Nanobody variants against a DUF4286 domain-containing protein

Target, a DUF4286 domain-containing protein from unclassified Bacteroidales: MIIFNTTYHVDDEIHSDYLDYIRSTFIPQALESGFLYEARLARIVAQHNEPGTSYSLQFRVKNSDTLRLWLNTSGDSLNKELVARFGSKIAGFVTLLEEID

Starting nanobody, numbered sequentially rather than by an antibody scheme: EVQLVESGGGLVQPGGSLRLSCAASGVDLSKYSTGWFRQAPGKGREFVATHINFELLTRTNYADSVKGRFTISRDNAGNSVYLQMNSLRAEDTAVYYCLFTRSMIIGSGPGYAYWGQGTQVTVSS

Predicted starting complex, target first:
Amino acid sequence: MIIFNTTYHVDDEIHSDYLDYIRSTFIPQALESGFLYEARLARIVAQHNEPGTSYSLQFRVKNSDTLRLWLNTSGDSLNKELVARFGSKIAGFVTLLEEID
Amino acid sequence: EVQLVESGGGLVQPGGSLRLSCAASGVDLSKYSTGWFRQAPGKGREFVATHINFELLTRTNYADSVKGRFTISRDNAGNSVYLQMNSLRAEDTAVYYCLFTRSMIIGSGPGYAYWGQGTQVTVSS
């Protein structure tokens, strides 16, 4: 099991639109295939004031092969829509995590 | 300091070919997604081609208007990316920009990507 984390850095002027889109459209569509599950959205608490605000969006996924399949299908379409809506005002950086128990 | 230098633009007749190059310094290209955008006079910047290079995803994408005519490629050892442009048409006339980014959002602004200064391509009789 892998945690698929994307850190989004979002320009100040689009925070409300970003959150509305992420919660109402992005997350429901990402979950639709059943490959990704247990969505978590959080704002990243910064130690210093920096331009923009960062958010962590996490999903659980069975393994890296399942994630690769999702990225090549639904993930590609969703990321293209993020570009179309927010353009240069958003960036997304992927980190893959594995829980340690 | 990171620098991207485009070259290979110029004047070419319709049906001709050009190969654009983008050489990177100050950054390891093998860790980045890369792409080409273009801007015609009086228009916004338009997507042309990308080579996506995320940890679990490697793929090329092309704008519909250039599919079958343009080919993006990269040389990690030479820290360079290329755009082979064949069967050029008047509507391909634009300034062409390369970009490198670690963002999965291709086309992110200067704070999230490195952009070149551009190279002019003019397709005219």
């Amino acid at each position: 099991m892998i945690i698929f984390n994307t850190t989004y850095h979002v320009d100040d002027e689009i925070h409300s639109d970003y959150l509305d889109y992420i919660r109402s459209t992005f997350i429901p569509q990402a979950l639709e295939s059943g490959f990704l599950y247990e969505a978590r959205l959080a704002r990243i608490v910064a130690q210093h004031n920096e331009p923009g605000t960062s958010y962590s969006l996490q999903f659980r996924v069975k393994n890296s092969d399942t994630l690769r399949l999702w990225l090549n299908t639904s993930g590609d379409s969703l990321n293209k829509e993020l570009v179309a809506r927010f353009g240069s005002k958003i960036a997304g950086f992927v980190t893959l995590l594995e829980e340690i128990d | 300091e990171v620098q991207l230098v485009e070259s290979g633009g110029g004047l070419v007749q319709p049906g001709g070919s050009l190969r654009l190059s983008c050489a990177a310094s100050g950054v390891d290209l093998s860790k980045y997604s890369t792409g080409w955008f273009r801007q015609a006079p009086g228009k916004g910047r338009e997507f042309v081609a990308t080579h996506i290079n995320f940890e679990l995803l490697t793929r090329t994408n092309y704008a519909d208007s250039v599919k079958g005519r343009f080919t993006i490629s990269r040389d990690n050892a030479g820290n360079s990316v290329y755009l082979q442009m064949n069967s050029l048409r008047a509507e391909d006339t634009a300034v062409y920009y390369c970009l490198f980014t670690r963002s999965m959002i291709i086309g992110s602004g200067p704070g999230y990507a490195y952009w070149g200064q551009g190279t002019q391509v003019t397709v005219s009789s």

All structures and binding outcomes here were computed, not measured.

The first candidate introduced S103→W, M104→T and G109→Y into the binder's CDR3, and the result was a predicted decline in binding. S103 and M104 had hydrogen-bonded to the backbone of target G92, and G109 to that of target S88. The candidate had no reliable pose. Large rings may have crowded these close approaches, and the starting design remained the incumbent.

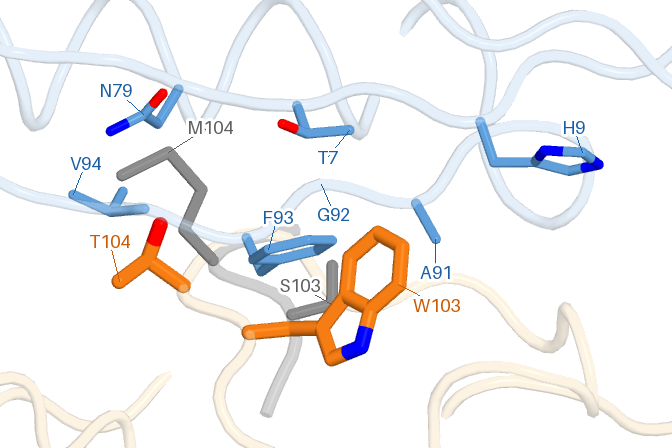
S103→W and M104→T near target A91, G92, F93 and V94, with old side chains gray, new ones orange and target residues blue. The close-ups each come from a single predicted structure, whose polar contacts are dashed; a bond that most other predictions lack is treated as absent in the text.

The model suggested that S103→D with Y112→W hindered recognition of the target. S103 had rested on target A91 and F93, while Y112 lay against H9, I90 and A91 and hydrogen-bonded to H9. With no dependable pose, the cost of the new charge could not be separated from that of the larger ring.

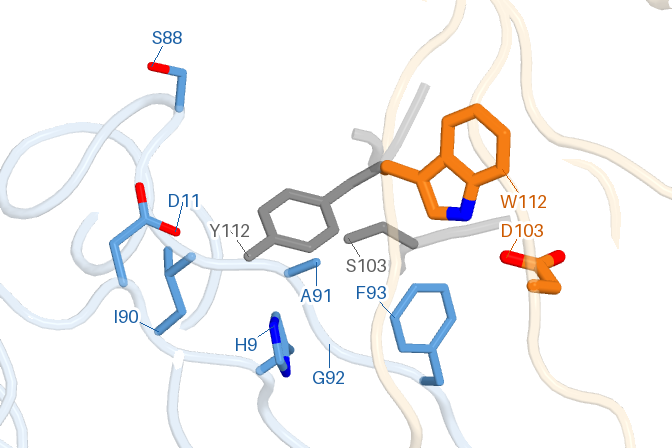
Y112→W and S103→D overlaid on the earlier pose, near target H9, I90, A91 and F93.

Upon M104→F alone, the binder lost predicted affinity. Methionine had packed on target V94 while its backbone paired with G92. A rigid ring may have fitted less readily than that flexible chain, though the pose was too uncertain to tell.

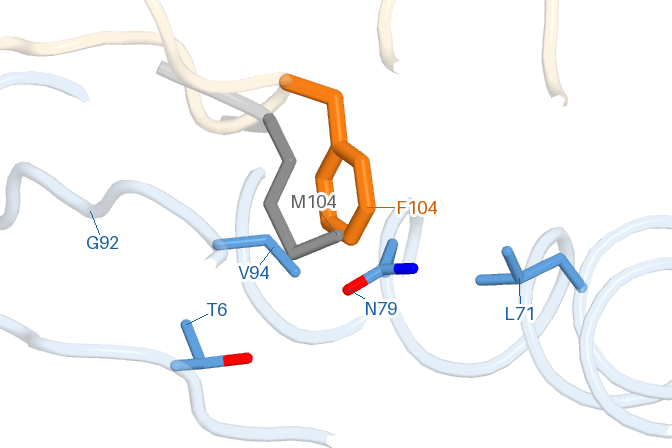
M104→F near target G92 and V94.

Introducing I105→L gave a large predicted improvement in binding. Isoleucine had touched target L82, V83 and A91; leucine kept these and also reached Y8, N79, I90 and G92. Branching one carbon farther from the backbone probably let it settle between the target's helix and strands. Although binder Y112 lost its hydrogen bond to H9, this candidate became the incumbent.

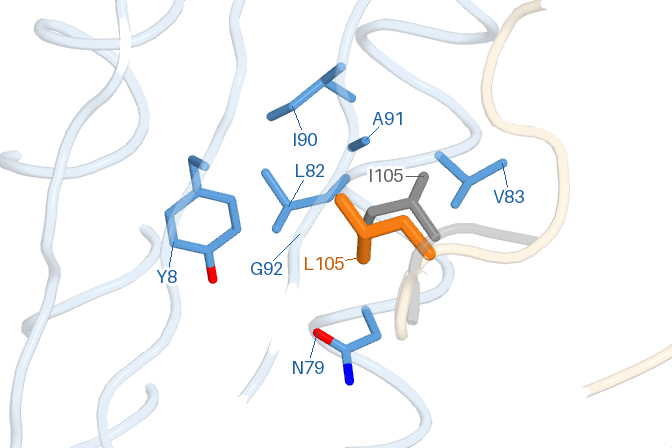
I105→L among target Y8, N79, L82, V83, I90, A91 and G92.

Modeling indicated that L105→V with S108→N severely hindered recognition, and no trustworthy pose emerged. Valine, shorter and branched near the backbone, would be expected to underfill leucine's pocket. The swap of S108 also risked its hydrogen bond to the backbone of target I90.

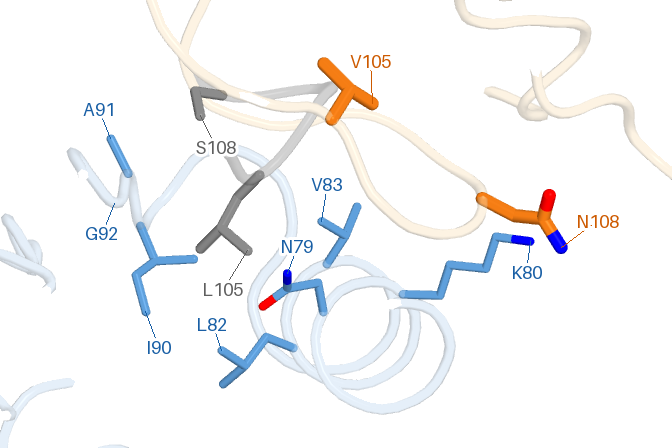
L105→V and S108→N overlaid on the earlier pose, near target L82, V83, I90 and A91.

With F54→I, L105→F and S108→M, the binder lost much of its predicted affinity. F54, in CDR2, had packed on target L71 and V94. The other swaps put a ring into leucine's pocket and removed the serine hydroxyl beside target I90. Crowding was plausible, but no pose was firm enough to check.

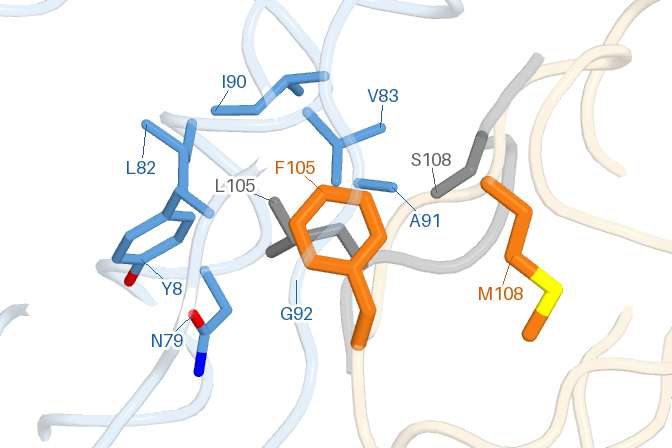
L105→F and S108→M near target Y8, V83, I90 and A91.

Swapping in S103→T and L105→A brought a steep predicted decline, with no settled pose. Alanine probably left the pocket around target Y8 and V83 largely empty, while threonine added a methyl group where serine had bonded to target G92. Neither swap was tested alone.

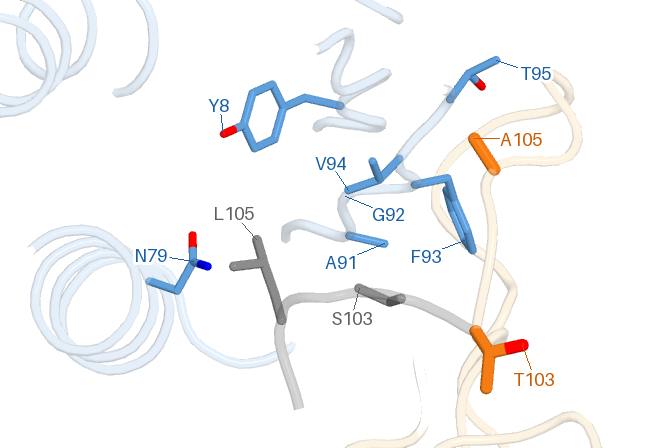
L105→A and S103→T overlaid on the earlier pose, near target Y8, N79, G92 and F93.

The model suggested that L57→G, M104→Y and G109→D hindered recognition. Y104 kept the backbone bond to target G92 and added packing on N79 and G92. However, G57 gave up leucine's contact with target N72, and D109 touched S88 without the former backbone bond. Binder R59 and S108 also lost hydrogen bonds, and L105 left target L82. Together these losses seemed to outweigh the added packing.

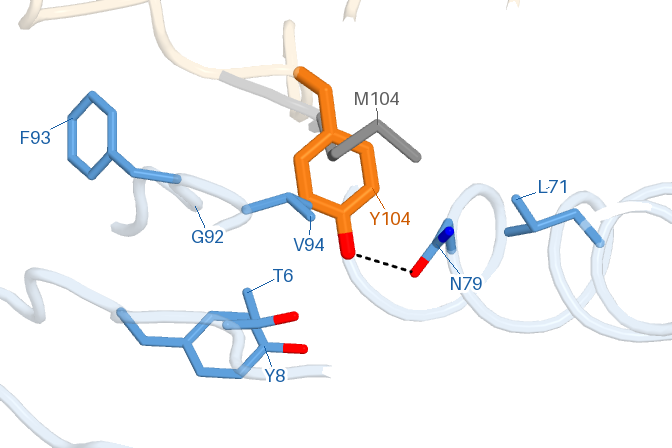
M104→Y near target N79, G92 and V94.

Upon L56→K, G107→A and G109→Y, modeled affinity fell sharply and the pose became unreliable. L56 had packed on target L67 and L96, a hydrophobic patch likely to disfavor a charge. The glycines had lain by the target's G87–S88 loop, where side chains could have been intrusive.

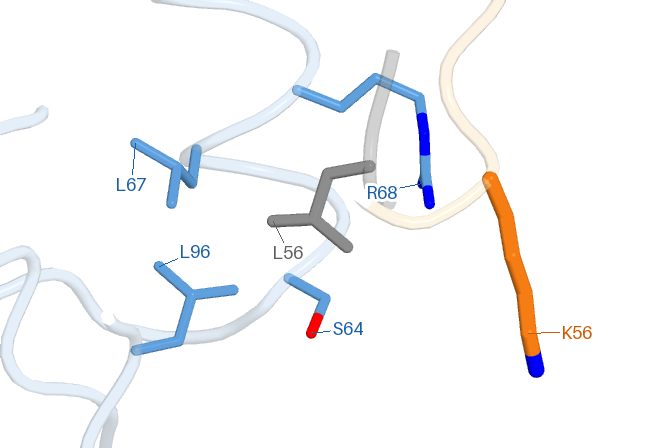
L56→K overlaid on the earlier pose, near target S64, L67, R68 and L96.

Introducing L56→F and S103→A produced a large predicted decline in binding. No credible pose remained. The ring may have been too bulky for leucine's place on target L67 and L96, and alanine lacked a hydroxyl to bond with target G92.

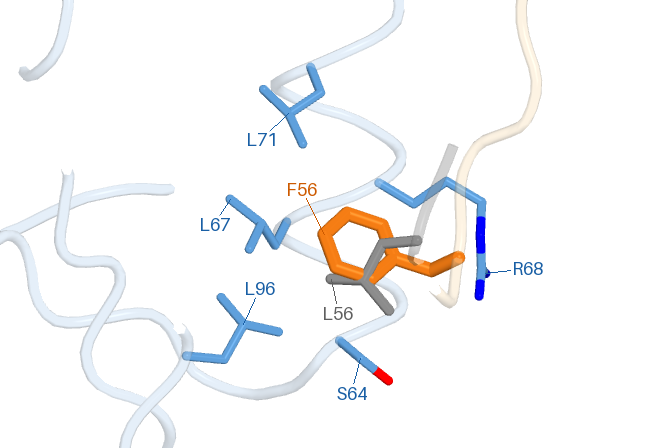
L56→F near target L67, R68 and L96.

According to the model, F54→W with L56→A strongly hindered recognition. This enlarged the side chain on target L71 and V94 and trimmed the one on L67 and L96. Extra bulk at one site apparently did not make up for less at the other, although the pose was uncertain.

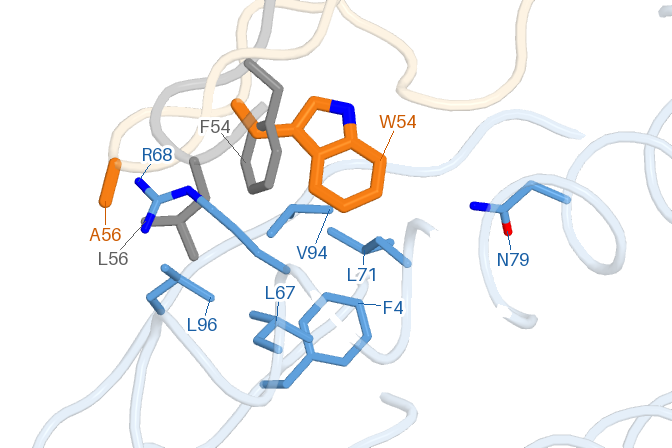
F54→W and L56→A near target L67, L71, V94 and L96.

With L56→I and G107→S, the binder gained predicted affinity. I56 kept leucine's packing on target L67 and L96, and its backbone hydrogen-bonded to R68. S107 rested on target G87, which glycine had only grazed. These gains may have offset the lost bonds from binder S108 and G109 to target I90 and S88. Both swaps entered the new incumbent, with neither isolated as the cause.

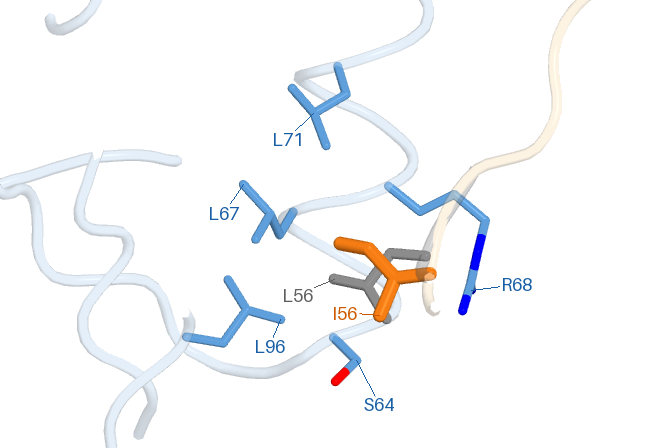
L56→I near target L67, R68 and L96.

Introducing M104→F into this incumbent gave a predicted decline in binding. The ring retained methionine's contact with target V94 and added L71 and N79, while the backbone bond to G92 survived. The contacts did not explain the decline.

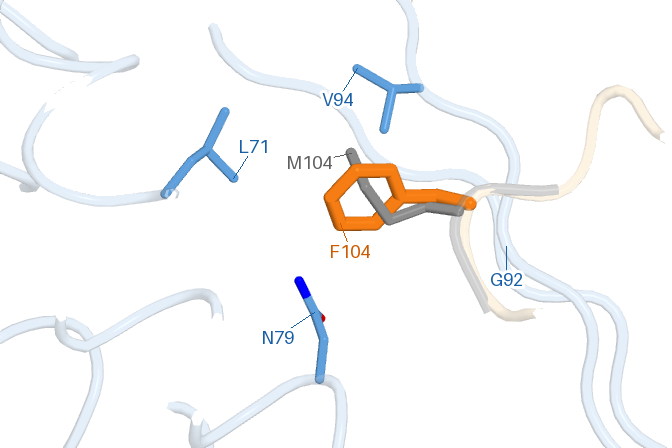
M104→F among target L71, N79, G92 and V94.

The model suggested that L57→A with Y112→V greatly hindered recognition. L57 had packed on target L71, whereas alanine merely brushed R68. Y112 had covered target H9, I90 and A91, whereas valine made no lasting contact. Shrinking both side chains probably removed support from both CDR2 and CDR3.

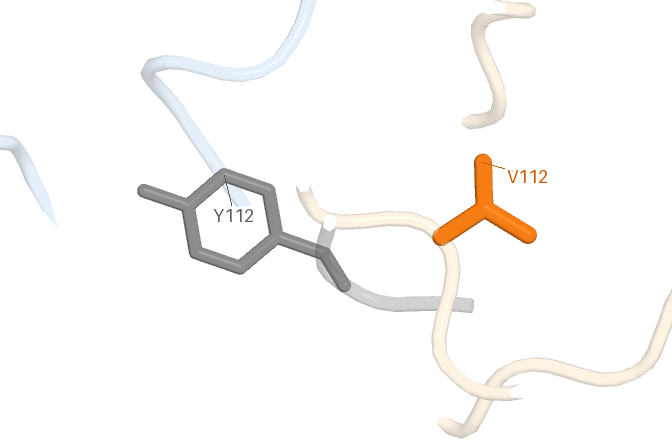
Y112→V, with the old binder overlaid on the new pose and no target residue near enough to draw.

Upon F54→L, E55→G and G111→R, the binder gained modeled affinity. None of these positions had steady target contact in the incumbent. Now L54 packed on target L71 and V94, R111 formed a salt bridge with target D11, and G55 stayed uninvolved. Binder L57 moved from target L71 to L67, R59 picked up L71, and I56 lost L67 and its bond to R68. The charge pair and the repacking were both plausible contributors, and all three swaps entered the incumbent.

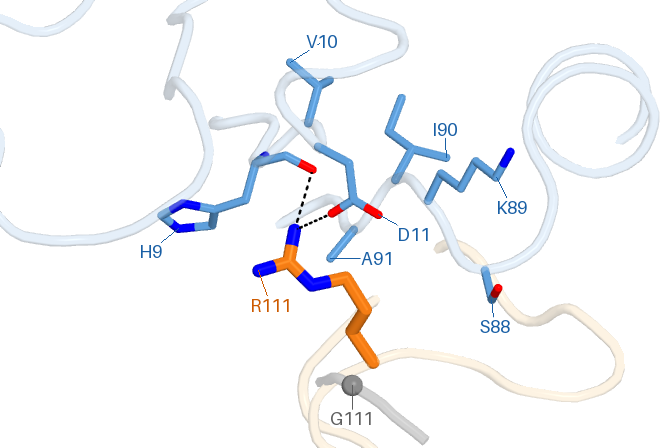
G111→R near target H9, D11 and K89.

Introducing M104→F with P110→N gave essentially no shift in predicted binding. F104 kept methionine's contacts with target N79 and V94 and the bond to G92, adding packing on T6, G92 and F93. N110 skimmed target S88, where proline had no steady contact, and binder S107 bonded to the S88 backbone. The extra contacts brought no evident benefit, so the incumbent stayed.

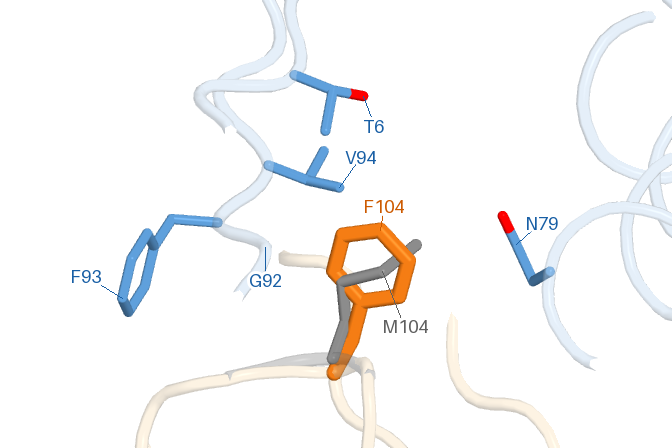
M104→F among target T6, N79, G92, F93 and V94.

Modeling suggested that L57→V, S108→A and P110→N did not appreciably affect recognition. V57 traded target L67 for S64 and R68, and binder I56 also reached S64. Position 108 had no steady contact before or after, and N110 only grazed target S88. These positions seemed tolerant in this background, and the incumbent was kept.

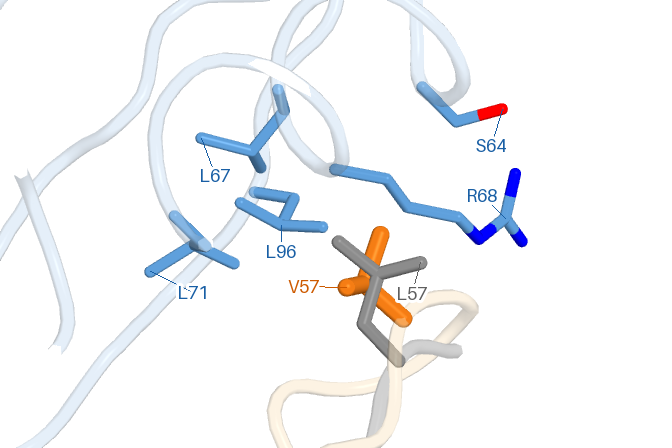
L57→V near target S64, L67 and R68.

With L54→W, S103→L and S107→L, the binder lost much of its predicted affinity. W54 added target F4 and L96 to L71 and V94, L107 moved from target G87 to V83, and binder T58 gained a backbone bond to R68. But L103 kept target A91 without serine's hydrogen bond to G92, and binder L105 lost target I90. The added bulk may have disturbed the seating of CDR3.

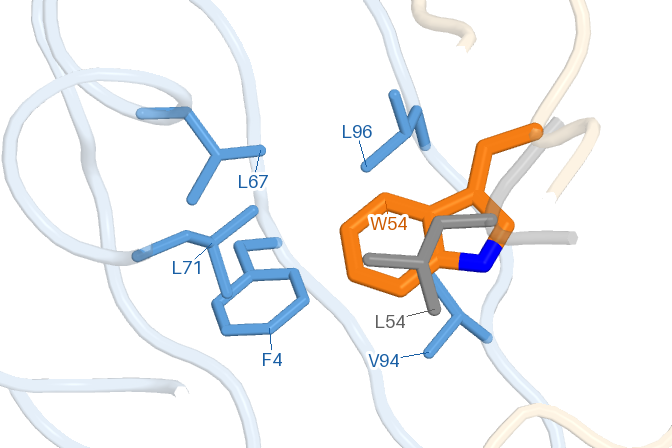
L54→W among target F4, L67, L71, V94 and L96.

The best design carried F54→L, E55→G, L56→I, I105→L, G107→S and G111→R. It was predicted to bind far better than the start, with moderate confidence in its interface.

Final sequence: EVQLVESGGGLVQPGGSLRLSCAASGVDLSKYSTGWFRQAPGKGREFVATHINLGILTRTNYADSVKGRFTISRDNAGNSVYLQMNSLRAEDTAVYYCLFTRSMLISSGPRYAYWGQGTQVTVSS

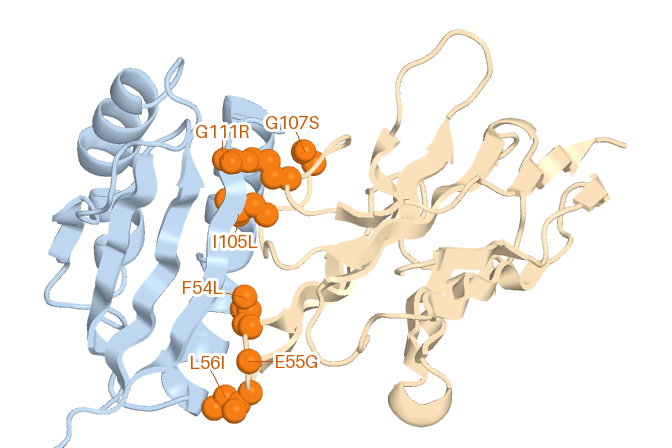
The final complex, with the target pale blue, the binder pale orange and side chains that differ from the start as orange spheres.

The predictions favored a CDR3 seated along the target's I90–V94 strand. Leucine at binder 105, among target Y8, N79, V83, I90 and G92, was the only gain traced to a single swap. They also favored serine at 103 to hydrogen-bond with target G92, flexible methionine at 104 over V94, and tyrosine at 112 against A91 and F93. At the edges, they supported small serine at 107 beside target G87 and arginine at 111 opposite D11, though each arrived with other swaps.

In CDR2, the predictions favored medium-sized aliphatic side chains: L54 on target L71 and V94, I56 on L96, and leucine or valine at 57 along the helix. Binder R59, never swapped, supplied a hydrogen bond to target N72 and a salt bridge to D76.

They argued against replacing S103, shrinking or enlarging L105, or putting tryptophan at 54, lysine, phenylalanine or alanine at 56, or tyrosine at 109, although all that evidence came from combined swaps. Aromatic rings at 104 never improved predicted binding, even when they touched more of the target.